# Swapping residues in an antibody against SinR

The target was the bacterial HTH-type transcriptional regulator SinR.

Target sequence: MAKVNVKEYREKKNYTLRQLARISGVAKSTISKVENGRCSPSINTLEKIAIGLNVRITDLFESDYK

Starting antibody Fv, with the heavy and light chains each numbered sequentially: VH: QVQLQQSAAELARPGASVKMSCKASGYTFSRYEMHWVKQRPGQGLEWIGYILMRADYTEYNQNFKDKTTLTADKSSSTAYMQLNSLTSEDSAVYYCARDTIRLKFAYWGQGTLVTVSA VL: DIVLTQSPASLAVSLGQRATISCRASESLIVGGHNNLNWFQQTPGQPPKLLIYGASTLQSGVPARFSGSGSGTDFSLNIHPMEEDDTAMYFCQQQRKLPYTFGGGTKLEIK

Computed backbone of the complex, before any changes:
């Protein structure tokens, strides 16, 4: 099962949830749910978050099948 | 083809202000952070801060927060840095640099020399 | 602030030999399993040039004689074989957290 890791990268940038939402264009509630494991984001949602955090999409998840 | 072209050297007196520019080409200016770095003669490098136009966001090293103002003009793809209340400690070369994916500094401007003298 | 300590401050190496420059961080540079440590080369009158990112990944267009190693807090830049064009200042830099910081630099010369 893929594990999503957005929070560590958001905190590296010193962004609040609200700031990342503004920067990425992803709703604050969606980012919160993704960080807490309460939803599985689409690839498009992860891409928006990755652009906002200036990382690769593949940095935002861990999987043996990368 | 990514190019960062910085404005010409500045000669200024103590207490004055200067504003330098960094014109970007070869990429979508608003999508990437534009960082600024100070280098005093014969010394190391000091990170000043960055601006991200897409989010109207600036971040500063605390040591430069009262000294510098970072701005940008999306229509001309140009980032600006203003230095205020100049002293001899501000005499340095100032670089702009663009991050690439994974937060590395792959692209640099040629530098703007600021000389502060009485 | 994360402090980066480079050693030595100055190094002279014969053509064809190995140069080794170290960088030690005051705290781990790992985020998400990746090291946030870069190496730069700077010749006089020029901007810094990125050589290595992520501690060990060679930047595009950089000769294979440059290599980086280490993890966490202890890192090294290796140049082998040493060539005339490698005379420069070398800096490590962390992007693990704000404010980003640089090492004090190492001057590398031909012996």
């Amino acid at each position: 099962m893929a594990k999503v890791n957005v929070k560590e990268y958001r905190e590296k940038k010193n962004y609040t949830l609200r700031q990342l939402a503004r920067i990425s264009g992803v709703a604050k509630s969606t980012i919160s749910k993704v960080e807490n494991g309460r939803c599985s984001p689409s690839i498009n949602t992860l891409e928006k978050i990755a652009i906002g955090l200036n990382v690769r999409i593949t940095d935002l998840f861990e999987s043996d099948y990368k | 083809q990514v190019q960062l072209q910085q404005s010409a050297a500045e000669l200024a007196r103590p207490g004055a202000s200067v504003k330098m520019s960094c014109k970007a080409s070869g990429y979508t200016f608003s999508r990437y952070e534009m960082h600024w770095v100070k280098q005093r003669p014969g010394q190391g490098l000091e990170w000043i801060g960055y601006i991200l136009m897409r989010a109207d966001y600036t971040e500063y090293n605390q040591n430069f927060k009262d000294k510098t103002t970072l701005t940008a003009d999306k229509s001309s793809s140009t980032a600006y840095m203003q230095l205020n209340s100049l002293t001899s400690e501000d005499s340095a070369v100032y670089y702009c640099a663009r991050d690439t994916i994974r937060l590395k500094f792959a692209y640099w401007g040629q530098g703007t020399l600021v000389t502060v003298s009485a | 602030d994360i402090v980066l300590t480079q050693s030595p401050a100055s190094l002279a190496v014969s053509l064809g030999q190995r140069a080794t420059i170290s960088c030690r961080a005051s705290e781990s540079l790992i985020v998400g399993g990746h090291n946030n440590l870069n190496w730069f080369q700077q010749t006089p009158g020029q901007p810094p040039k990125l050589l290595i990112y992520g501690a060990s990944t060679l930047q595009s267009g950089v000769p294979a004689r440059f290599s980086g190693s280490g993890s966490g807090t202890d890192f090294s830049l290796n140049i082998h074989p040493m060539e005339e064009d490698d005379t420069a200042m070398y800096f490590c830099q962390q992007q693990r957290k704000l404010p980003y910081t640089f090492g004090g630099g190492t001057k590398l010369e031909i012996k």

All structures and binding effects described here were predicted by computation, and none was measured.

## Trial 1: heavy R54->F, A55->G and L103->D

Swapping heavy R54->F and A55->G in CDR-H2, together with L103->D in CDR-H3, left predicted affinity about the same. Heavy R54 had hydrogen-bonded to the backbone of target I23 and I51, whereas phenylalanine only rested against I23. Glycine gave up the alanine's backbone hydrogen bond to target R22 and its contact with I23.

Heavy L103 had leaned on target K12 and N54. Aspartate instead formed salt bridges with K12 and K13 and a hydrogen bond to N54. Gains in one loop may have offset losses in the other, and the starting design remained the current lead.

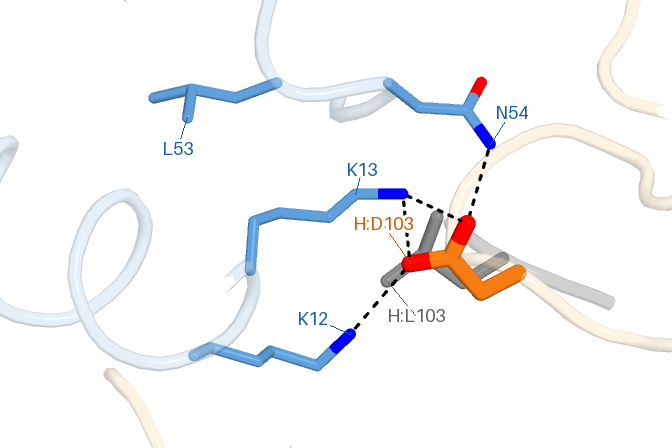
Heavy L103->D near target K12, K13 and N54, with the old side chain in gray, the new one in orange and the target's residues in blue. The close-ups each come from a single predicted structure, whose polar contacts are dashed; the text goes by what most predictions agree on, which may be fewer bonds.

## Trial 2: heavy R54->T, light G32->Y and R96->Q

The combination of heavy R54->T, light G32->Y and light R96->Q was predicted to weaken binding. The variant had no reliable docked structure, leaving only the old contacts to reason from. Threonine is probably too short to reach the target backbone as heavy R54 had. Light G32, in CDR-L1, had hydrogen-bonded through its backbone to target E8, and a bulky ring could disturb that close approach. Light R96, in CDR-L3, had only grazed target K12. All three swaps were dropped.

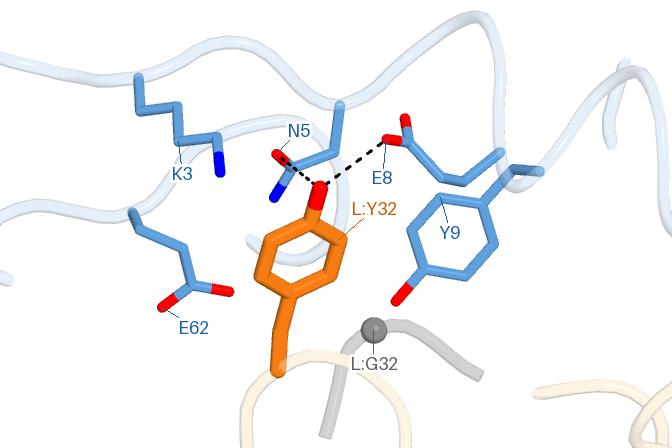
Light G32->Y with target N5, E8 and Y9 among the surrounding residues.

## Trial 3: heavy Y57->S

With heavy Y57->S alone, the antibody was expected to be a weaker binder. The CDR-H2 tyrosine had lain against target Y15, and the serine variant could not be placed on the target with confidence. Serine keeps a hydroxyl but loses the ring, which suggests that the broad aromatic surface was what mattered. The tyrosine stayed.

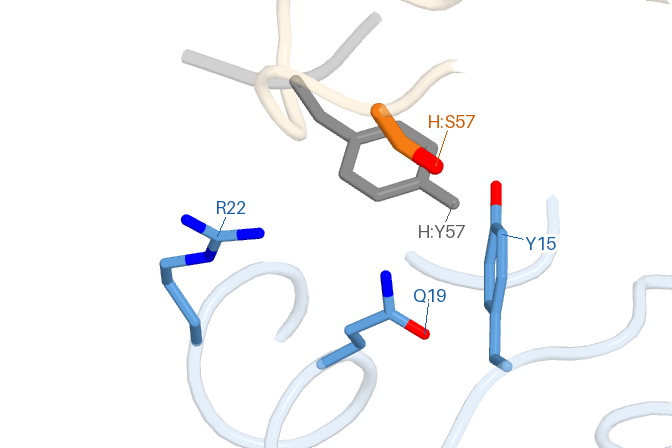
Heavy Y57->S beside target Y15, Q19 and R22.

## Trial 4: heavy S30->T and D99->A

Predicted affinity was much higher after heavy S30->T and D99->A, and this variant became the current lead. The contacts did not explain the gain. Heavy position 30, in CDR-H1, had no consistent contact with the target before or after, and heavy position 99, in CDR-H3, only brushed target N54 in both designs. Heavy L103 even lost its contact with target K12.

Removing a charge at the base of CDR-H3 might have helped the loop settle into a binding shape, but neither swap was tried separately.

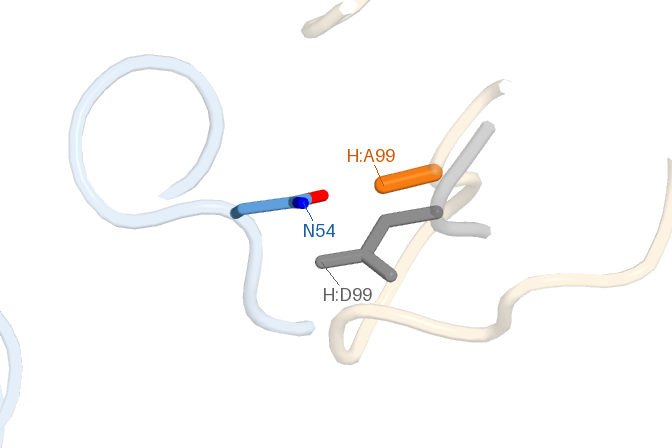
Heavy D99->A near target N54.

## Trial 5: light N36->L and L98->F

Pairing light N36->L with L98->F had a strongly negative predicted effect, and no dependable binding pose emerged. In the current lead, light N36 of CDR-L1 hydrogen-bonded to target K12, which a leucine side chain cannot do. Light L98 of CDR-L3 made only glancing contact with target K13 and N14. The pair was discarded without revealing which swap was responsible.

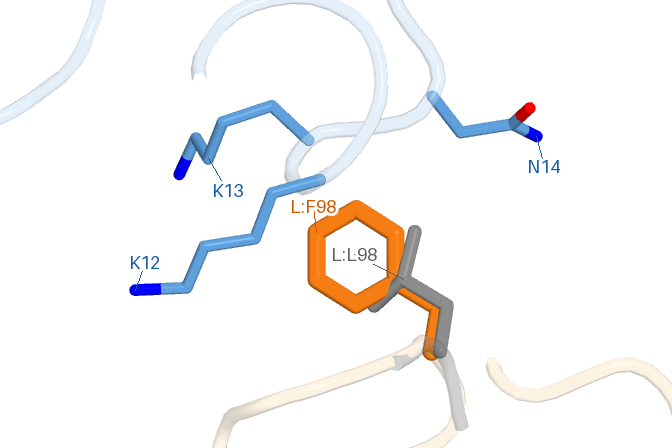
Light L98->F, laid onto the earlier design's pose, near target K12, K13 and N14.

## Trial 6: heavy A55->G and light G32->K

Heavy A55->G with light G32->K was predicted to weaken binding sharply, so neither was kept. The variant's placement on the target was uncertain. Both original residues had made backbone hydrogen bonds, heavy A55 to target R22 and light G32 to target E8.

A lysine near a glutamate looks attractive on charge alone. However, glycine allows tight approaches and backbone angles that other residues resist. Since heavy A55->G had been tolerated within trial 1, the lysine was the likelier culprit.

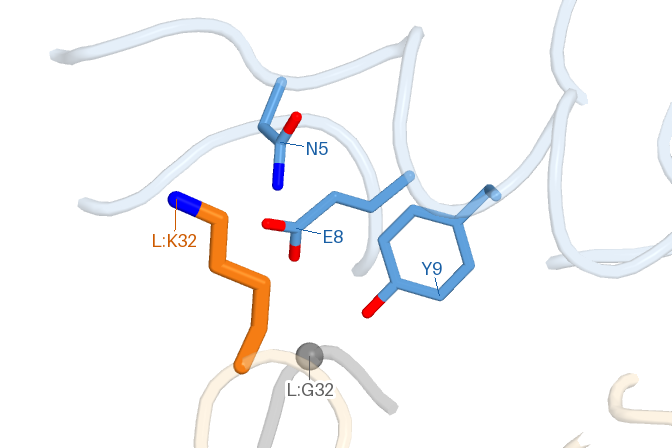
Light G32->K near target N5, E8 and Y9.

## Trial 7: light V31->Q and G32->R

The neighboring swaps light V31->Q and G32->R gave much lower predicted affinity, again without a trustworthy pose. Light V31 had nestled against E8, Y9 and K12 on a target helix, and polar glutamine is probably a poorer match for their ring and hydrocarbon stems. Arginine, like tyrosine and lysine before it, put a large side chain in place of light G32. That pattern implicated the loss of glycine, although it was never tested alone. The current lead stood.

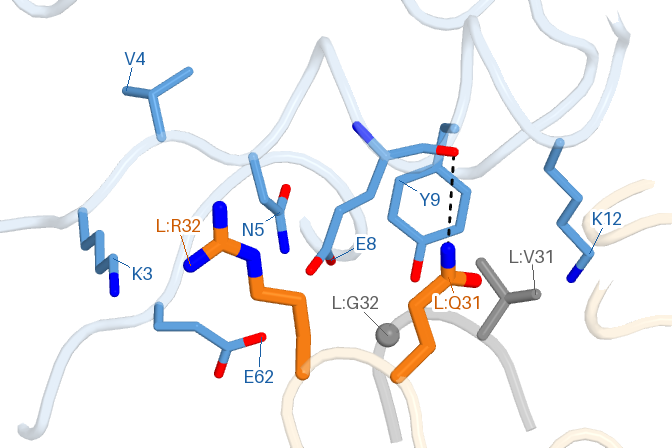
Light V31->Q and G32->R, with target residues including E8, Y9 and K12.

## Trial 8: heavy Y50->V and light L98->I

A variant carrying heavy Y50->V and light L98->I was expected to be a weaker binder and was set aside. Heavy Y50, in CDR-H2, had hydrogen-bonded to target Y15, while the short, nonpolar valine made no lasting contact. Light I98 did settle against target K13.

Other contacts shifted too. Heavy L52 met target I23, heavy Y57 left I23 and bonded to the backbone of target K13, and light V31 lost target K12. The missing tyrosine was a plausible cause, though the trial did not isolate it.

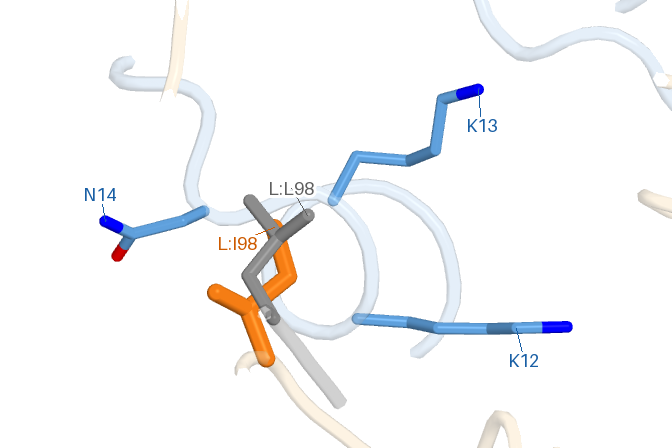
Light L98->I beside target K12, K13 and N14.

## Trial 9: heavy Y57->E and I101->V

The predicted effect of heavy Y57->E plus I101->V was large and negative, and the complex could not be modelled confidently. Heavy Y57 had covered target Y15 and I23, a largely nonpolar patch that would poorly suit a carboxylate. As with serine, the ring was gone. Valine also shortened heavy I101, the CDR-H3 side chain lying on target V55 and R56, which may have added to the loss. Both swaps were left behind.

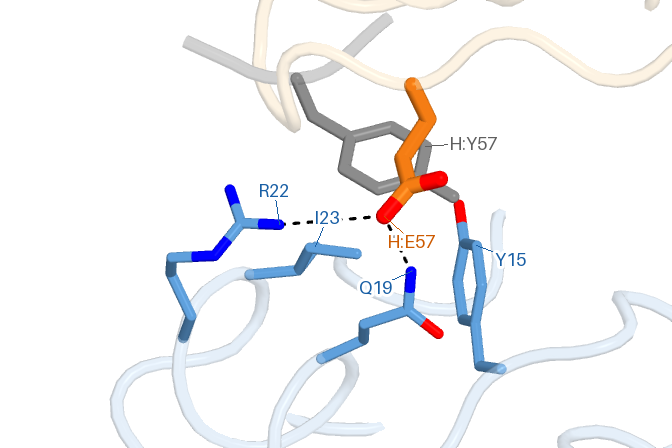
Heavy Y57->E near target Y15, Q19, R22 and I23.

## Trial 10: light V31->F

On its own, light V31->F was predicted to strengthen binding, and it joined the current lead. Phenylalanine touched the same target residues as valine had: E8, Y9 and K12. Its larger nonpolar face probably covered them more fully, consistent with the poor showing of the glutamine-containing variant. Nearby, the hydrogen bond to target K12 from light N36 disappeared, while one from the backbone of light Q95 was regained.

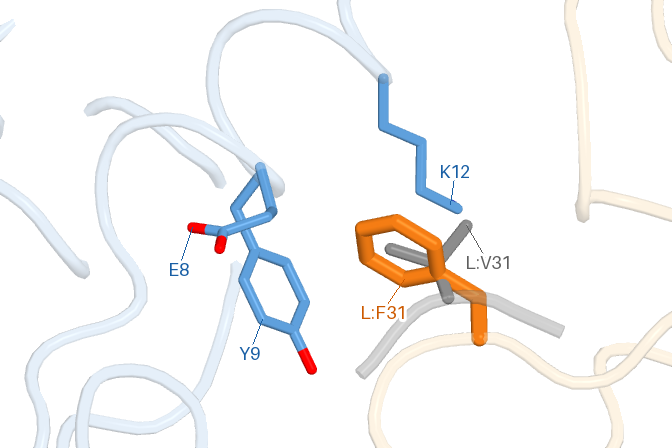
Light V31->F against target E8, Y9 and K12.

## Trial 11: heavy L103->D

Heavy L103->D, this time alone, made predicted affinity higher and was carried forward. In the current lead, the leucine had only skimmed target N54. Aspartate hydrogen-bonded to N54 and formed a salt bridge with target K13, so a short acidic side chain appeared to suit this polar, positively charged spot. The accompanying swaps may have masked that benefit in trial 1, although the rest of the antibody had also changed since then.

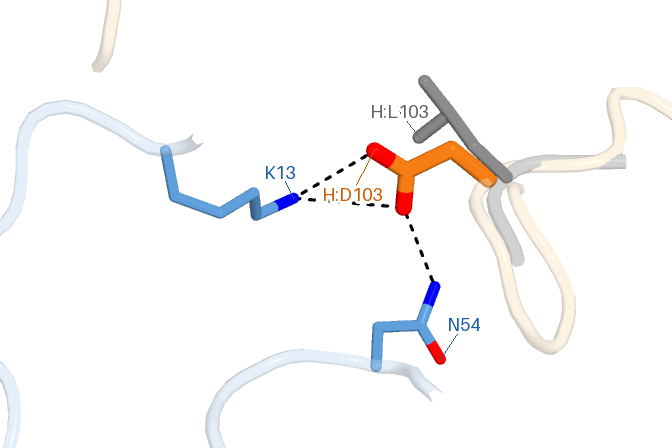
Heavy L103->D with target K13 and N54.

## Trial 12: heavy E33->W and R54->F

Introducing heavy E33->W and R54->F left predicted binding essentially unchanged. Heavy E33, in CDR-H1, lost its salt bridge with target K13, and the tryptophan lay against target G52 and N54 instead. At heavy position 54, phenylalanine lost the hydrogen bond to the backbone of target I23 and found no stable replacement. The new packing may have compensated, or the lost bonds may have been worth little. Neither swap was adopted.

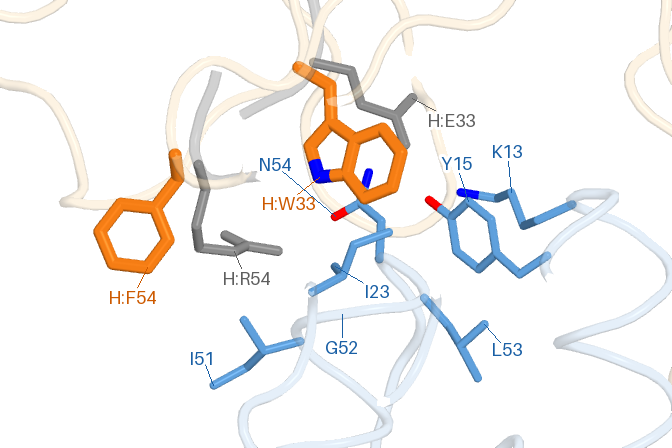
Heavy E33->W and R54->F, with target residues including K13, I23, G52 and N54.

## Trial 13: heavy E33->Q

The predicted effect of heavy E33->Q was neutral, so the glutamate remained. Glutamine has nearly the same shape without the charge, and it traded the salt bridge with target K13 for faint contacts with K13, Y15 and N54. That bridge therefore seemed dispensable, perhaps because heavy D103 already paired with the same lysine.

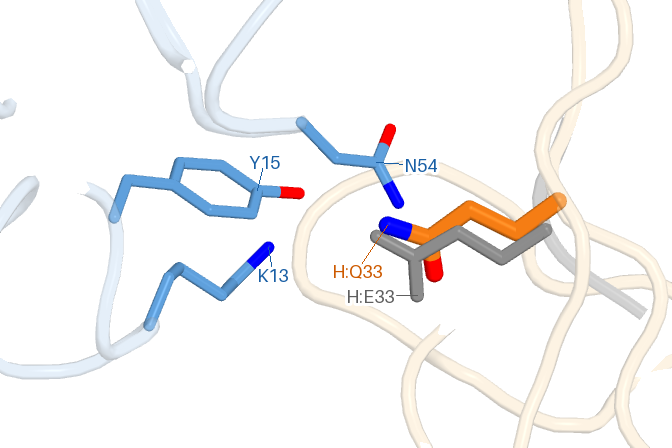
Heavy E33->Q near target K13, Y15 and N54.

## Trial 14: light N36->Y

Predicted affinity held steady with light N36->Y. The asparagine by now hardly reached target K12, whereas tyrosine packed against it, and heavy A55 picked up a contact with target R22. There was evidently room for a ring, but the extra contact brought no clear benefit and the current lead was retained.

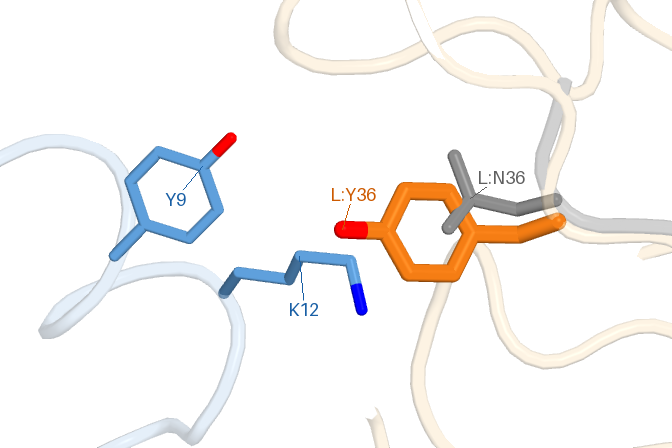
Light N36->Y beside target Y9 and K12.

## Trial 15: heavy A55->G, K104->I and light L98->F

Together, heavy A55->G, heavy K104->I and light L98->F were expected to make a stronger binder, and all three entered the current lead. The contacts offered little explanation. Glycine lost the backbone hydrogen bond to target R22 and kept only marginal contact with R22 and I23. Heavy position 104, in CDR-H3, had no persistent target contact as either residue. Light F98 lay against target K13 and N14, as the leucine had by this stage.

The ring may have covered that surface better, or removing a lysine may have helped near a lysine-rich target. Heavy A55->G and light L98->F had each appeared in a much weaker prediction earlier, showing how a grouped result can mislead about its members.

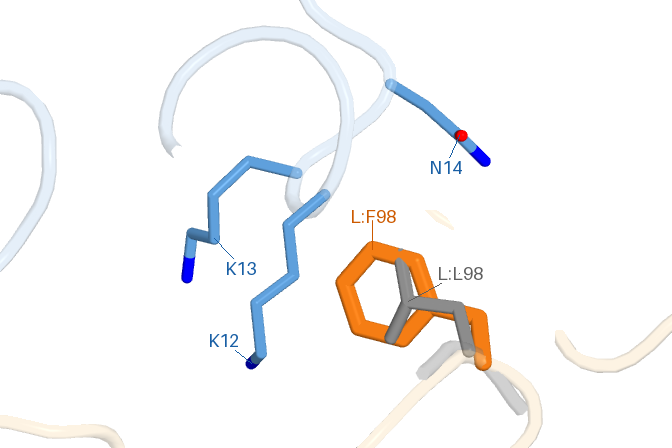
Light L98->F near target K12, K13 and N14.

## Trial 16: heavy Y57->H

Heavy Y57->H made no appreciable difference to predicted affinity and was not kept. Tyrosine had contacted target Y15 and Q19, while histidine contacted Y15 and I23. Unlike serine and glutamate, histidine preserved a flat ring against Y15, supporting the idea that this position needs aromatic packing.

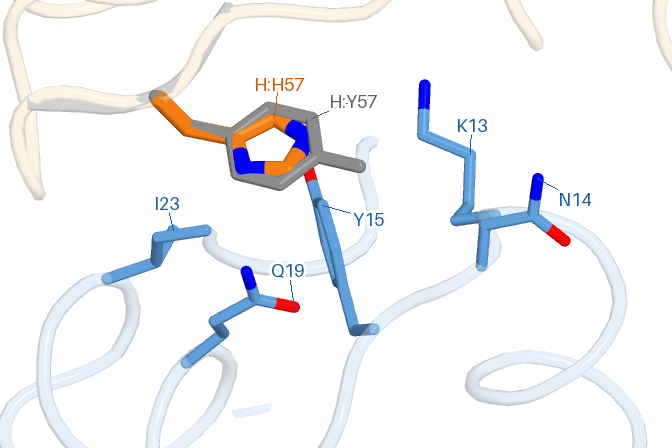
Heavy Y57->H beside target Y15, Q19 and I23.

## The final design

The best design came from trial 15. It carried heavy S30->T, A55->G, D99->A, L103->D and K104->I, plus light V31->F and L98->F. Its predicted affinity was much higher than that of the starting design, and its interface was modelled with confidence.

Final sequence: VH: QVQLQQSAAELARPGASVKMSCKASGYTFTRYEMHWVKQRPGQGLEWIGYILMRGDYTEYNQNFKDKTTLTADKSSSTAYMQLNSLTSEDSAVYYCARATIRDIFAYWGQGTLVTVSA VL: DIVLTQSPASLAVSLGQRATISCRASESLIFGGHNNLNWFQQTPGQPPKLLIYGASTLQSGVPARFSGSGSGTDFSLNIHPMEEDDTAMYFCQQQRKFPYTFGGGTKLEIK

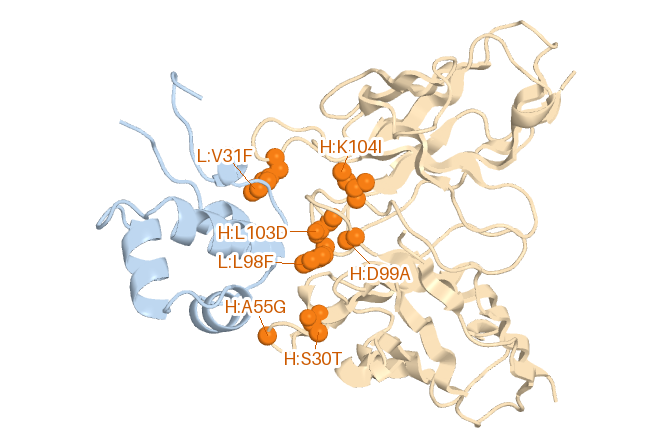
The whole final complex, with the target in pale blue, the binder in pale orange and the side chains that differ from the start as orange spheres.

## What SinR wants from a binder

The predictions favored phenylalanine at light 31 against target E8, Y9 and K12, a ring at heavy 57 against target Y15, and aspartate at heavy 103 between target K13 and N54. Single swaps supported each of these.

Grouped swaps gave weaker support for keeping heavy Y50 bonded to target Y15, heavy I101 on target V55 and R56, and glycine at light 32. Heavy T100 and R102 held target N54 through backbone hydrogen bonds, and R102 paired with target D59, but neither was varied. Heavy T30 and A99 were favored as a pair, and heavy G55, heavy I104 and light F98 as a trio. Heavy 33 and light 36 tolerated some change without predicted gain.

The predictions argued against losing the ring at heavy 57 and, less directly, against shrinking heavy 50, making light 31 polar or putting a large side chain at light 32.